# Antibody swaps at the surface of a mycobacterial oxidoreductase

The target sequence, from a Mycobacteriaceae pyridine nucleotide-disulfide oxidoreductase and possibly just one domain of it, is: MISADDVRGLLRSDEKDAVLVVIEGRAEVIGAGKLASADYRGALEVVSRDDLVRRIGESPSEREVDEQAAQLDTAVSELGG

The starting antibody Fv is: VH: QVQLVQSGAEVKKPGSSVKVSCKASGGSSSVFNMSWVRQAPGQGLEWMGWIIIVFQKANYAQKFQGRVIITADESSNTAYMELNSLKSEDTAVYYCAKISRPEDDDYPGPGASGFAIWGQGTMVTVSS VL: DIVLTQTPLSLPVSLGDQASISCRSSQSVSGKKGENRMHWYLQKPGQSPKLLIYKVSNLFSGVPDRFSGSGSGTDFTLKISRVEAEDLGVYFCSQNDDKPRYTFGAGTKLELK

Predicted starting complex, target first:
């Protein structure tokens, strides 16, 4: 499940090459370097911070964040994540 | 009922590229995620990758990384697969396929991850 | 990638026979949560594949109950209790992980003797 807080967390993350992932039914923001780690084996990579910024900017409105969260949540659910 | 309709057959020379389209129709929100699967003549099925269409996020099977580009046009409910640097071994039927969504007929419920809906296939022939 | 090995590659039958097709994976398909994402498709000549069974044993809508699936871990089986002419074609097993990434078996051709 992807929430607006998850989208905001991605935008504001201090992680290098931050990515939003889904693992064990929860959303989490991690640095891309952790994708290969044992803790995140099997994580679904949803979107990088760079790609999200490219789509909605660095300072999107609350409405834009809500819409992105809803779209991502729907897409992740269709993948079975 | 959602239907996937693909572009027509193509004959290509080695070294060229091909771009196959897959248009989803039927239902109010026809396509969020799409996979591409190919089948060489007399051979099995080979998954190439998928796209989250609303976000333009694509992921590829390792074998095709660097040669395949999967894109989509959300306004037309159409996904595309482009394969570059074609070789004779790329001669195959290329399918788009998707899992069911709640608005689809015959929806089996959440977590069903088999490809319930397939396009008709596009034959791509690579020959000199 | 997880390799799926189907046996037999060709299965000649008479109509009315029972048929059994095996799919063996190179790694456990159970995943960390114990679920098995093994699916079966039938492809008739000149047609796209059609989903028969998802997640080991669940019949997709419209699939006759003469089809059944079973197995866990690395060994999975599709059975047809009484083969009909419409069942002839190539059967593929397939699995996916949580990312998802998919692989397919090489296929088993069900054909008349």
């Amino acid at each position: 499940m992807i929430s607006a807080d998850d989208v905001r967390g991605l935008l504001r993350s201090d992680e290098k090459d931050a990515v939003l992932v889904v693992i064990e039914g929860r959303a989490e923001v991690i640095g891309a370097g952790k994708l290969a780690s044992a803790d995140y084996r099997g994580a679904l990579e949803v979107v990088s911070r760079d790609d999200l910024v490219r789509r909605i900017g660095e300072s999107p409105s609350e409405r834009e964040v809500d819409e992105q969260a809803a779209q991502l949540d729907t897409a992740v659910s269709e993948l079975g994540g | 009922q959602v239907q996937l309709v693909q572009s027509g057959a193509e004959v290509k020379k080695p070294g060229s590229s091909v771009k196959v389209s897959c248009k989803a129709s039927g239902g109010s929100s026809s396509v969020f995620n799409m996979s591409w699967v190919r089948q060489a003549p007399g051979q099995g099925l080979e998954w190439m990758g998928w796209i989250i269409i609303v976000f333009q996020k694509a992921n590829y099977a390792q074998k095709f990384q660097g040669r395949v580009i999967i894109t989509a046009d959300e306004s037309s409910n159409t996904a595309y697969m482009e394969l570059n640097s074609l070789k004779s071994e790329d001669t195959a039927v290329y399918y788009c396929a998707k899992i069911s969504r709640p608005e689809d007929d015959d929806y089996p419920g959440p977590g069903a991850s088999g490809f319930a809906i397939w396009g008709q296939g596009t034959m791509v022939t690579v020959s000199s | 990638d997880i390799v799926l090995t189907q046996t037999p590659l060709s299965l000649p039958v008479s109509l009315g026979d029972q048929a059994s097709i095996s799919c063996r994976s190179s790694q456990s398909v159970s995943g960390k949560k114990g679920e098995n994402r093994m699916h079966w498709y039938l492809q008739k000549p000149g047609q796209s594949p059609k989903l028969l069974i998802y997640k080991v044993s669940n019949l997709f809508s419209g699939v006759p109950d003469r089809f059944s699936g079973s197995g866990s871990g690395t060994d999975f089986t599709l059975k047809i209790s009484r083969v009909e002419a419409e069942d002839l074609g190539v059967y593929f097993c397939s699995q996916n992980d949580d990312k998802p990434r998919y692989t397919f078996g090489a296929g088993t051709k069900l054909e008349l003797k």

The site combines a strand from Leu44 to Val47, a helical stretch bearing Asp51, Leu52 and Arg55, and a helix running through Gln68 to Leu79. Loops holding Glu24, Gly42, Gly80 and Gly81 border it. Antibody residues are labelled heavy-chain or light-chain and numbered sequentially along each chain; unlabelled residues belong to the target.

All structures and binding effects here are inferred by computation, not observed. Each mutant is built on and compared with the reference, the best design up to that point. The starting Fv, the initial reference, has no dependable pose on the target, so its contacts cannot be assigned.

## Heavy-chain positions 33 and 55

The first mutant has histidine in place of heavy-chain Asn33, in CDR-H1, and leucine in place of heavy-chain Phe55, in CDR-H2. By the model, it is less likely to bind. Its pose is also uncertain, so contacts offer no explanation.

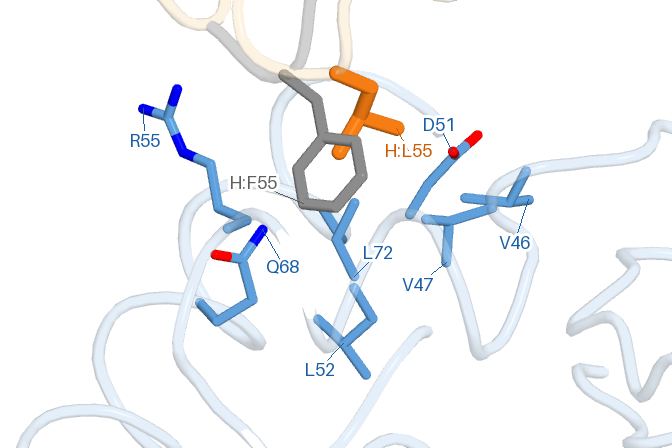
Leucine in place of heavy-chain Phe55 near Val47, Leu52, Arg55 and Leu72, with the old side chain gray, the new one orange and target residues blue. Dashes in these pictures mark polar contacts in a single prediction; the text goes by what most predictions agree on, which may be fewer bonds.

Another mutant puts serine in place of heavy-chain Asn33, tryptophan in place of heavy-chain Phe55 and glutamate in place of light-chain Asp98, in CDR-L3. The model again finds binding less likely. No settled pose emerges, and the swaps cannot be judged separately.

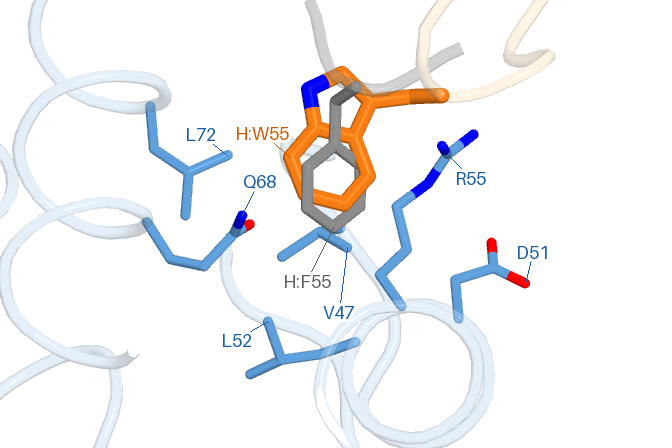
Tryptophan in place of heavy-chain Phe55, with Val47, Leu52, Arg55 and Leu72.

Aspartate in place of heavy-chain Asn33 is then paired with leucine in place of heavy-chain Phe55. This mutant is less likely to bind, by the model, and its placement remains unresolved. The starting Fv stays the reference.

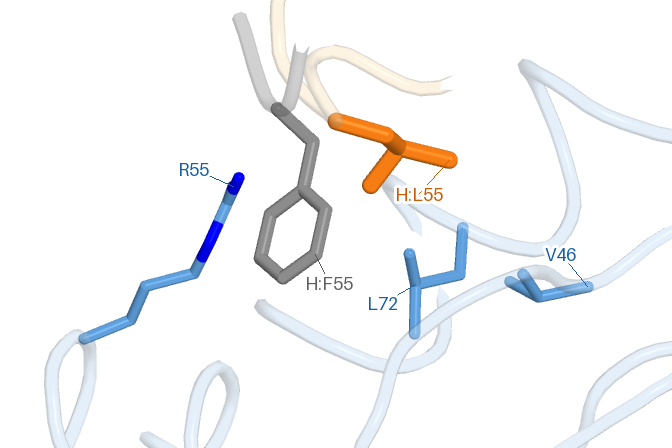
Leucine in place of heavy-chain Phe55 near Val46, Arg55 and Leu72, with the old binder laid onto the new pose.

Valine in place of heavy-chain Asn33 comes with proline in place of heavy-chain Ala112, in CDR-H3. The model rates this mutant more likely to bind, and it becomes the reference. A defined pose appears, in which the valine rests against Ala75, Glu78 and Leu79 and forms a backbone hydrogen bond with Glu78. A small nonpolar side chain plausibly suits this greasy helix face. The proline makes no lasting contact but may stiffen its loop, so credit cannot be divided.

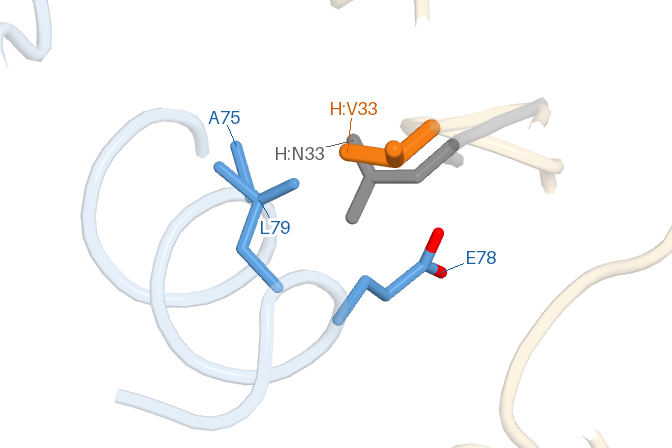
Valine in place of heavy-chain Asn33, with Ala75, Glu78 and Leu79.

## The helix face and the neighbouring strand

The next mutant has histidine in place of heavy-chain Phe32, threonine in place of heavy-chain Lys57 and serine in place of light-chain Lys32. The phenylalanine lies against Gln71, Thr74 and Ala75, with a backbone hydrogen bond to Glu78. The heavy-chain lysine forms a salt bridge with Glu45, and the light-chain lysine contacts Glu24.

Binding becomes far more likely, by the model, and all three swaps enter the reference. The threonine fits against Glu45 and Val46 and hydrogen-bonds to the Val46 backbone, while the histidine only grazes Glu78 and the serine Glu24. Heavy-chain Ile52 gains Val46 and Ala75, and heavy-chain Phe55 gains Gln71, although heavy-chain Trp50 leaves Leu44. Shorter side chains may let CDR-H2 seat more closely, outweighing the lost salt bridge, but no swap is isolated.

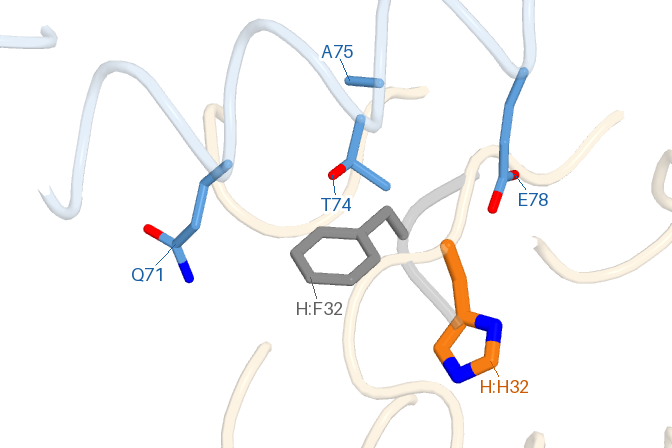
Histidine in place of heavy-chain Phe32, with Gln71, Thr74, Ala75 and Glu78.

Asparagine in place of heavy-chain Ser30, which has no stable contact, accompanies isoleucine in place of heavy-chain Val54, which forms a backbone hydrogen bond with Arg55. The modelled likelihood of binding is essentially unchanged, and the reference stands. The isoleucine reaches Gln71 and the asparagine brushes Glu78. These gains may be offset as heavy-chain Ile52 leaves Ala75, heavy-chain Phe55 leaves Gln71 and heavy-chain Lys98 loses its salt bridge with Glu78.

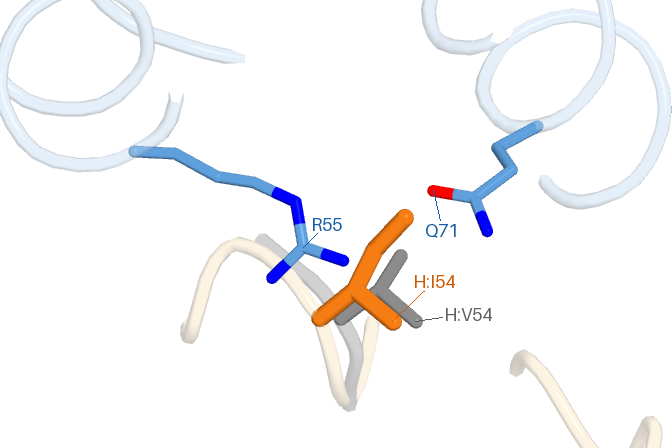
Isoleucine in place of heavy-chain Val54, with Arg55 and Gln71.

A further mutant carries arginine in place of heavy-chain Val33 and phenylalanine in place of heavy-chain Ile52. Both original residues contact Ala75 and Leu79; the valine also meets Glu78, and the isoleucine Val46. By the model, the mutant is far less likely to bind, and it has no reliable pose. Either larger side chain could crowd the patch, and arginine also brings charge to a mostly nonpolar surface.

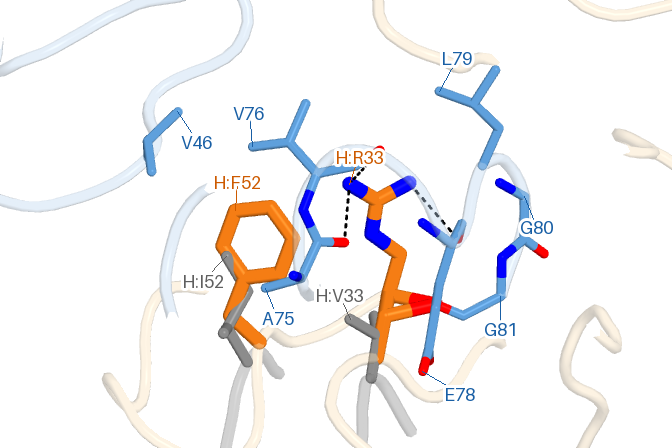
Phenylalanine in place of heavy-chain Ile52 and arginine in place of heavy-chain Val33, with Val46, Ala75, Glu78 and Leu79.

Isoleucine in place of heavy-chain Val54, the Arg55 partner, returns with valine in place of heavy-chain Ile99 and asparagine in place of heavy-chain Gly111. In the reference, the latter two positions lightly touch the helix end, one at Glu78 and the other at Ser77 and Gly80. The model finds binding about as likely as before, so nothing is retained. The new isoleucine meets Gln71, the new valine meets Glu78 and heavy-chain Arg101 reaches Thr74. However, the asparagine holds no contact, heavy-chain Ile52 loses Ala75 and light-chain Pro100 loses Leu44. Gains and losses appear to cancel.

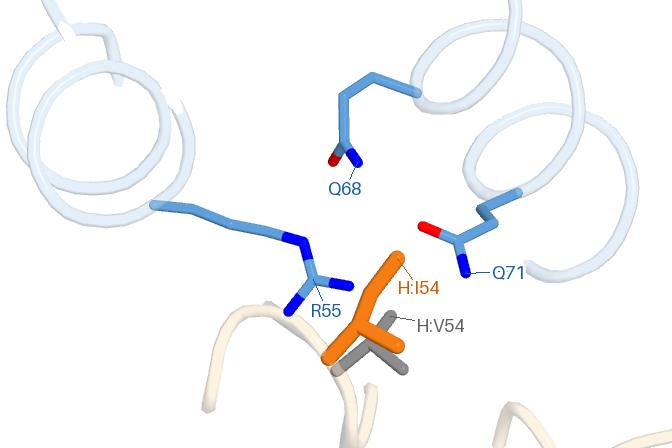
Isoleucine in place of heavy-chain Val54, with Arg55, Gln68 and Gln71.

## CDR-H2 and the CDR3 loops

One mutant combines isoleucine in place of heavy-chain Val31, arginine in place of heavy-chain Phe55 and arginine in place of heavy-chain Lys98. The valine contacts Thr74 and Ala75, the phenylalanine nestles among Val47, Arg55, Gln71 and Leu72, and the lysine pairs with Glu78. The model makes binding far less likely and no longer places the Fv with confidence. A positive charge in the ring's largely nonpolar seat, beside Arg55, is a plausible cause, though the other swaps may contribute.

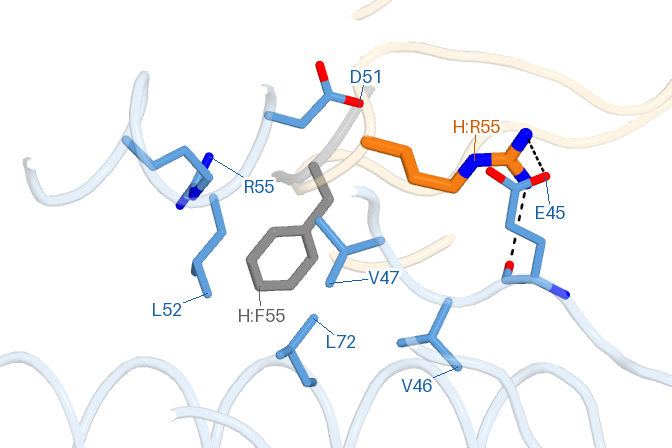
Arginine in place of heavy-chain Phe55, with Val47, Leu52, Arg55 and Leu72.

Glutamate in place of heavy-chain Thr57 is tested with glycine in place of light-chain Pro100. The threonine lies along Glu45 and Val46, bonded to the latter's backbone, and the proline covers Leu44 and Leu79. This mutant is much less likely to bind, by the model. The glutamate contacts Val47 but sits near Glu45 and Asp51, which probably repel it, and the glycine keeps only a faint contact with Leu79. The heavy-chain Lys98 salt bridge also disappears. New contacts with Leu44, Ser77 and Gly80 evidently do not compensate.

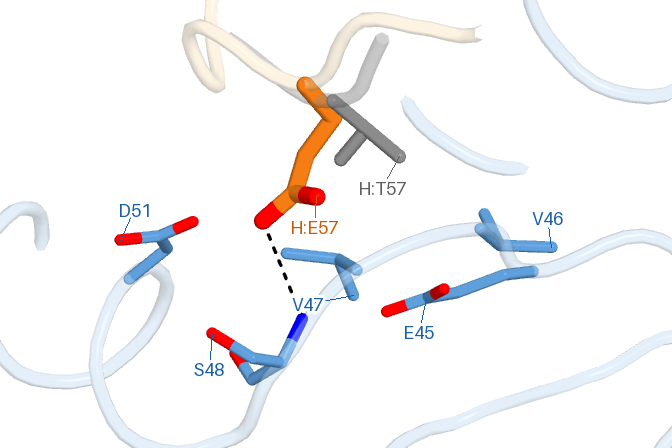
Glutamate in place of heavy-chain Thr57, with Glu45, Val46, Val47 and Asp51.

Leucine in place of heavy-chain Phe55, whose ring spans Val47, Arg55, Gln71 and Leu72, now joins histidine in place of light-chain Lys99, which contacts Gly42. The modelled likelihood of binding falls sharply. The histidine keeps Gly42, but the leucine retains only Leu72. Although heavy-chain Val54 picks up Gln71, heavy-chain Ile52 loses Val46, and heavy-chain Thr57 loses Glu45 and its hydrogen bond to Val46. Leucine may be too small to fill the ring's space and hold CDR-H2 against the strand.

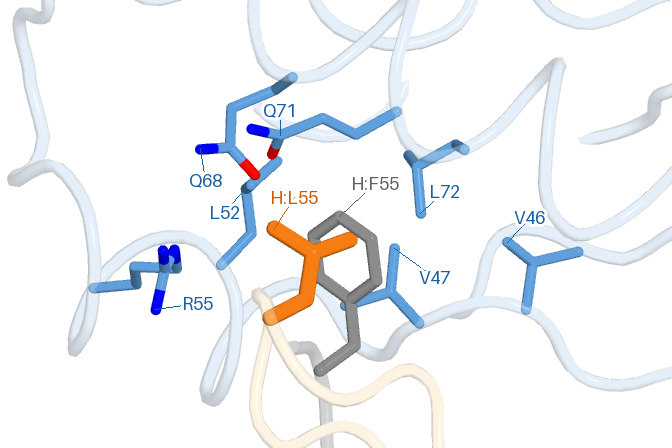
Leucine in place of heavy-chain Phe55, with Val47, Arg55, Gln71 and Leu72.

The following mutant has serine in place of heavy-chain Lys98, the salt-bridge partner of Glu78, and asparagine in place of light-chain Lys99, beside Gly42. Binding is far less likely, by the model. The serine makes no lasting contact, while the asparagine hydrogen-bonds to the Ala43 backbone. Heavy-chain Trp50 gains Leu44, but heavy-chain Val33 stops packing against Ala75 and Glu78, and heavy-chain Ile52 leaves Ala75. Looser helix packing and the removal of two positive charges near an acidic target may both matter. The salt bridge alone is an unlikely explanation, since an earlier mutant loses it at no net cost.

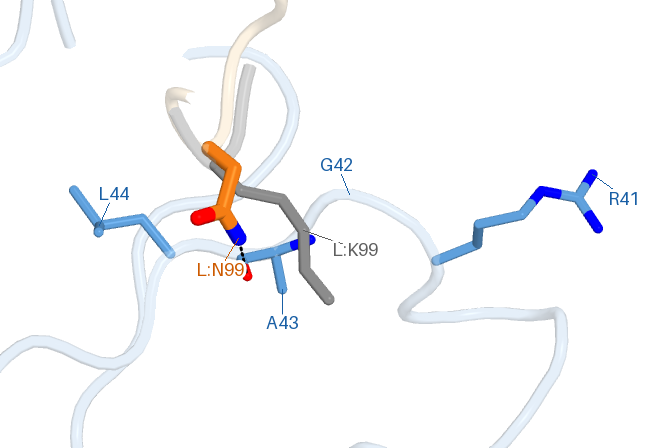
Asparagine in place of light-chain Lys99, with Arg41, Gly42, Ala43 and Leu44.

Valine in place of heavy-chain Ile52 is combined with arginine in place of heavy-chain Tyr107 and proline in place of light-chain Asp98. The isoleucine bridges Val46, Ala75 and Leu79, the tyrosine has no stable contact, and the aspartate skims Gly42 and Leu44. The model judges this mutant far less likely to bind. The valine only just reaches the isoleucine's partners, neither other new residue engages the target, and heavy-chain Phe55 loses Gln71. The shorter side chain probably leaves a gap, although altered loop shapes could contribute.

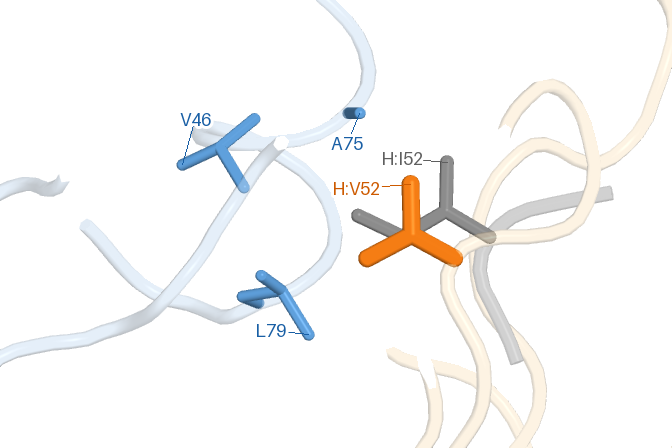
Valine in place of heavy-chain Ile52, with Val46, Ala75 and Leu79.

Next come tyrosine in place of heavy-chain Phe55, between Val47 and Leu72, and valine in place of heavy-chain Pro112, which grazes Gly80. By the model, binding is about equally likely, and the reference is kept. The tyrosine preserves contact with Val47, Arg55 and Leu72 and hydrogen-bonds to Gln68, while the valine does not engage. Elsewhere, contacts with Leu44, Thr74 and the Leu79 backbone appear, as others with Ala75, Glu45 and Glu78 lapse. A six-membered aromatic ring seems to fit with or without a hydroxyl.

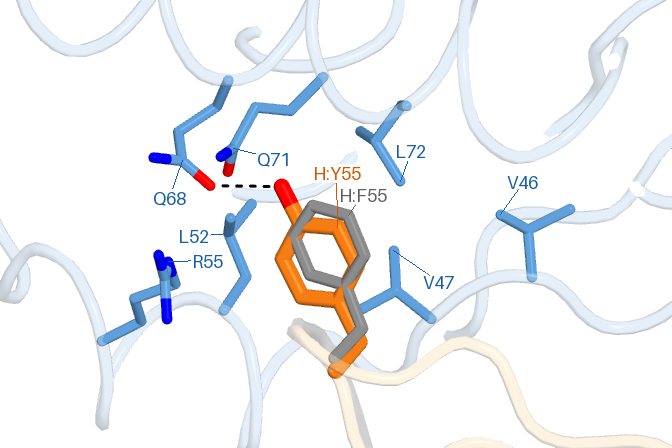
Tyrosine in place of heavy-chain Phe55, with Val47, Arg55, Gln68 and Leu72.

## Around the target's C-terminal helix

Leucine in place of heavy-chain Val33 comes with threonine in place of light-chain Ser32 and leucine in place of light-chain Asp98. The valine sits on Ala75, Glu78 and Leu79, whereas the serine only brushes Glu24, and the aspartate Gly42 and Leu44. The mutant is far less likely to bind, by the model, and its pose becomes uncertain. As with arginine, a longer side chain at heavy-chain position 33 may not fit, but neither swap is tested alone.

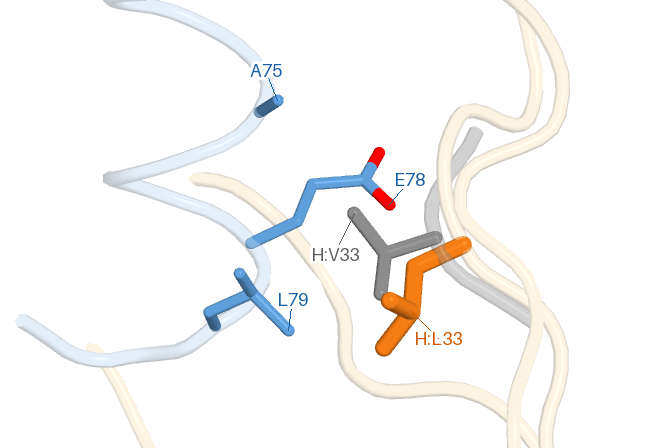
Leucine in place of heavy-chain Val33, with Ala75, Glu78 and Leu79.

Isoleucine in place of heavy-chain Val54, bonded to Arg55, is now paired with serine in place of heavy-chain Arg101, which has no stable contact. The model finds binding more likely, and both swaps join the reference. The isoleucine keeps the backbone hydrogen bond and settles against Arg55, Gln71 and Leu72, while the serine hydrogen-bonds to Glu78. Heavy-chain Phe55 gains Asp51 and Leu52, and heavy-chain Pro102 gains Thr74, though heavy-chain Val33 releases Glu78 and heavy-chain Ile52 releases Ala75. Because this isoleucine brings no net gain in earlier combinations, the benefit may depend on the serine or on the pair.

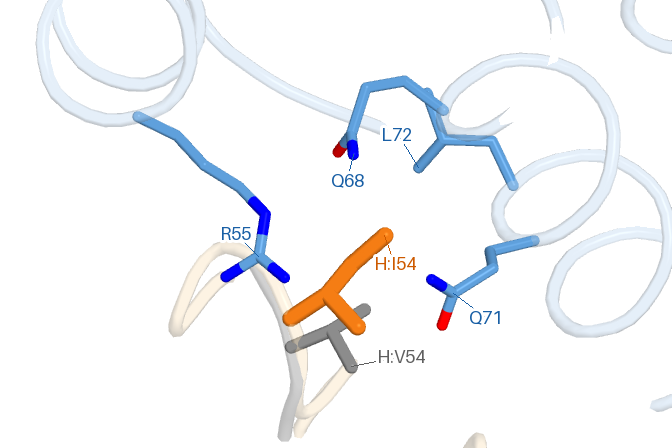
Isoleucine in place of heavy-chain Val54, with Arg55, Gln68, Gln71 and Leu72.

Another mutant has leucine in place of heavy-chain Ser100, which grazes Glu78, and methionine in place of light-chain Tyr102, which has no steady partner on the target. Binding becomes much less likely, by the model. The new residues touch the target no more than the old ones. Light-chain Lys33 loses its hydrogen bond to the Gly81 backbone, while light-chain Arg37 gains Gly80 and heavy-chain Trp50 gains Leu44. These shifts do not explain so large a drop.

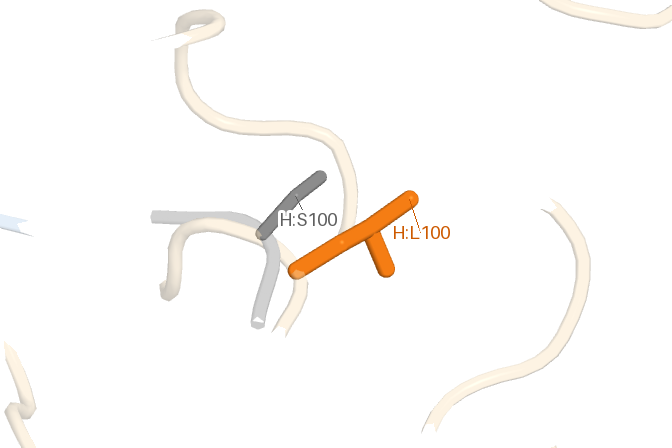
Leucine in place of heavy-chain Ser100, with no target residue close enough to be drawn.

Leucine in place of heavy-chain Ser100 also appears with glycine in place of heavy-chain Ser29 and isoleucine in place of heavy-chain Met34, two positions without stable target contact. The model rates this mutant less likely to bind. The swapped positions gain no contacts. Heavy-chain Ser101 now packs against Glu78, but heavy-chain Ile54 loses Leu72 and heavy-chain Pro102 loses Thr74. The leucine shared by these two mutants may distort CDR-H3, although it is never isolated.

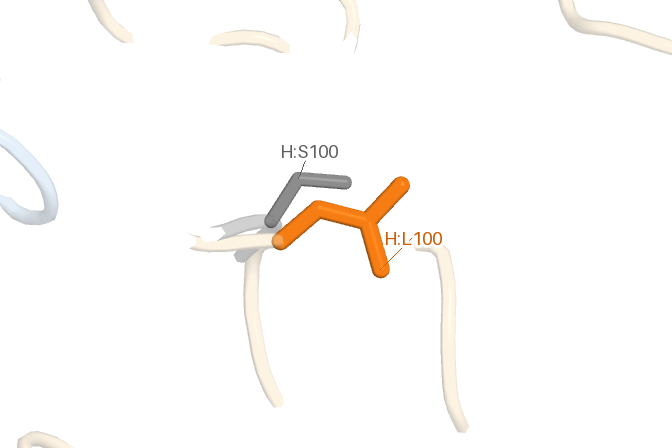
Leucine in place of heavy-chain Ser100, again with no target residue near enough to be shown.

## The interface as a whole

The best design carries heavy-chain His32, Val33, Ile54, Thr57, Ser101 and Pro112, together with light-chain Ser32. By the model, it is far more likely to bind than the starting Fv, and its interface is confidently predicted.

Its sequence is: VH: QVQLVQSGAEVKKPGSSVKVSCKASGGSSSVHVMSWVRQAPGQGLEWMGWIIIIFQTANYAQKFQGRVIITADESSNTAYMELNSLKSEDTAVYYCAKISSPEDDDYPGPGPSGFAIWGQGTMVTVSS VL: DIVLTQTPLSLPVSLGDQASISCRSSQSVSGSKGENRMHWYLQKPGQSPKLLIYKVSNLFSGVPDRFSGSGSGTDFTLKISRVEAEDLGVYFCSQNDDKPRYTFGAGTKLELK

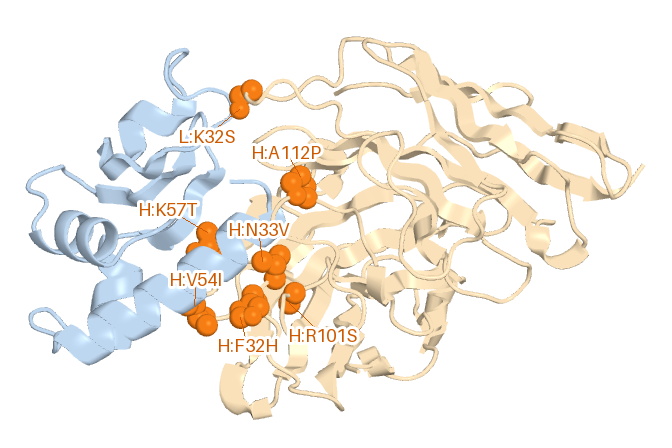
The whole final complex, with the target pale blue, the binder pale orange and side chains that differ from the start as orange spheres.

The predictions favor closely sized nonpolar side chains at the centre: heavy-chain Val33 on Ala75 and Leu79, and heavy-chain Ile52 between Val46 and Leu79. Heavy-chain Trp50 and light-chain Pro100 complete the cover over Leu79. Heavy-chain position 55 suits phenylalanine or tyrosine near Val47 and Leu72, with heavy-chain Ile54 alongside.

At the edges, the predictions favor small polar residues, with heavy-chain Thr57 bonding to the Val46 backbone and heavy-chain Ser101 to Glu78. Heavy-chain His32 lies along the helix, heavy-chain Glu74 pairs with Arg55, and light-chain Lys33 bonds to the backbone of Gly80 and Gly81.

The predictions disfavor residues longer than valine at heavy-chain position 33, a size change at heavy-chain position 52, and leucine or arginine at heavy-chain position 55. They also argue against added negative charge near Glu45 and Asp51, leucine at heavy-chain position 100, and removing heavy-chain Lys98 and light-chain Lys99 together. Every mutant combines swaps, so each preference remains an inference.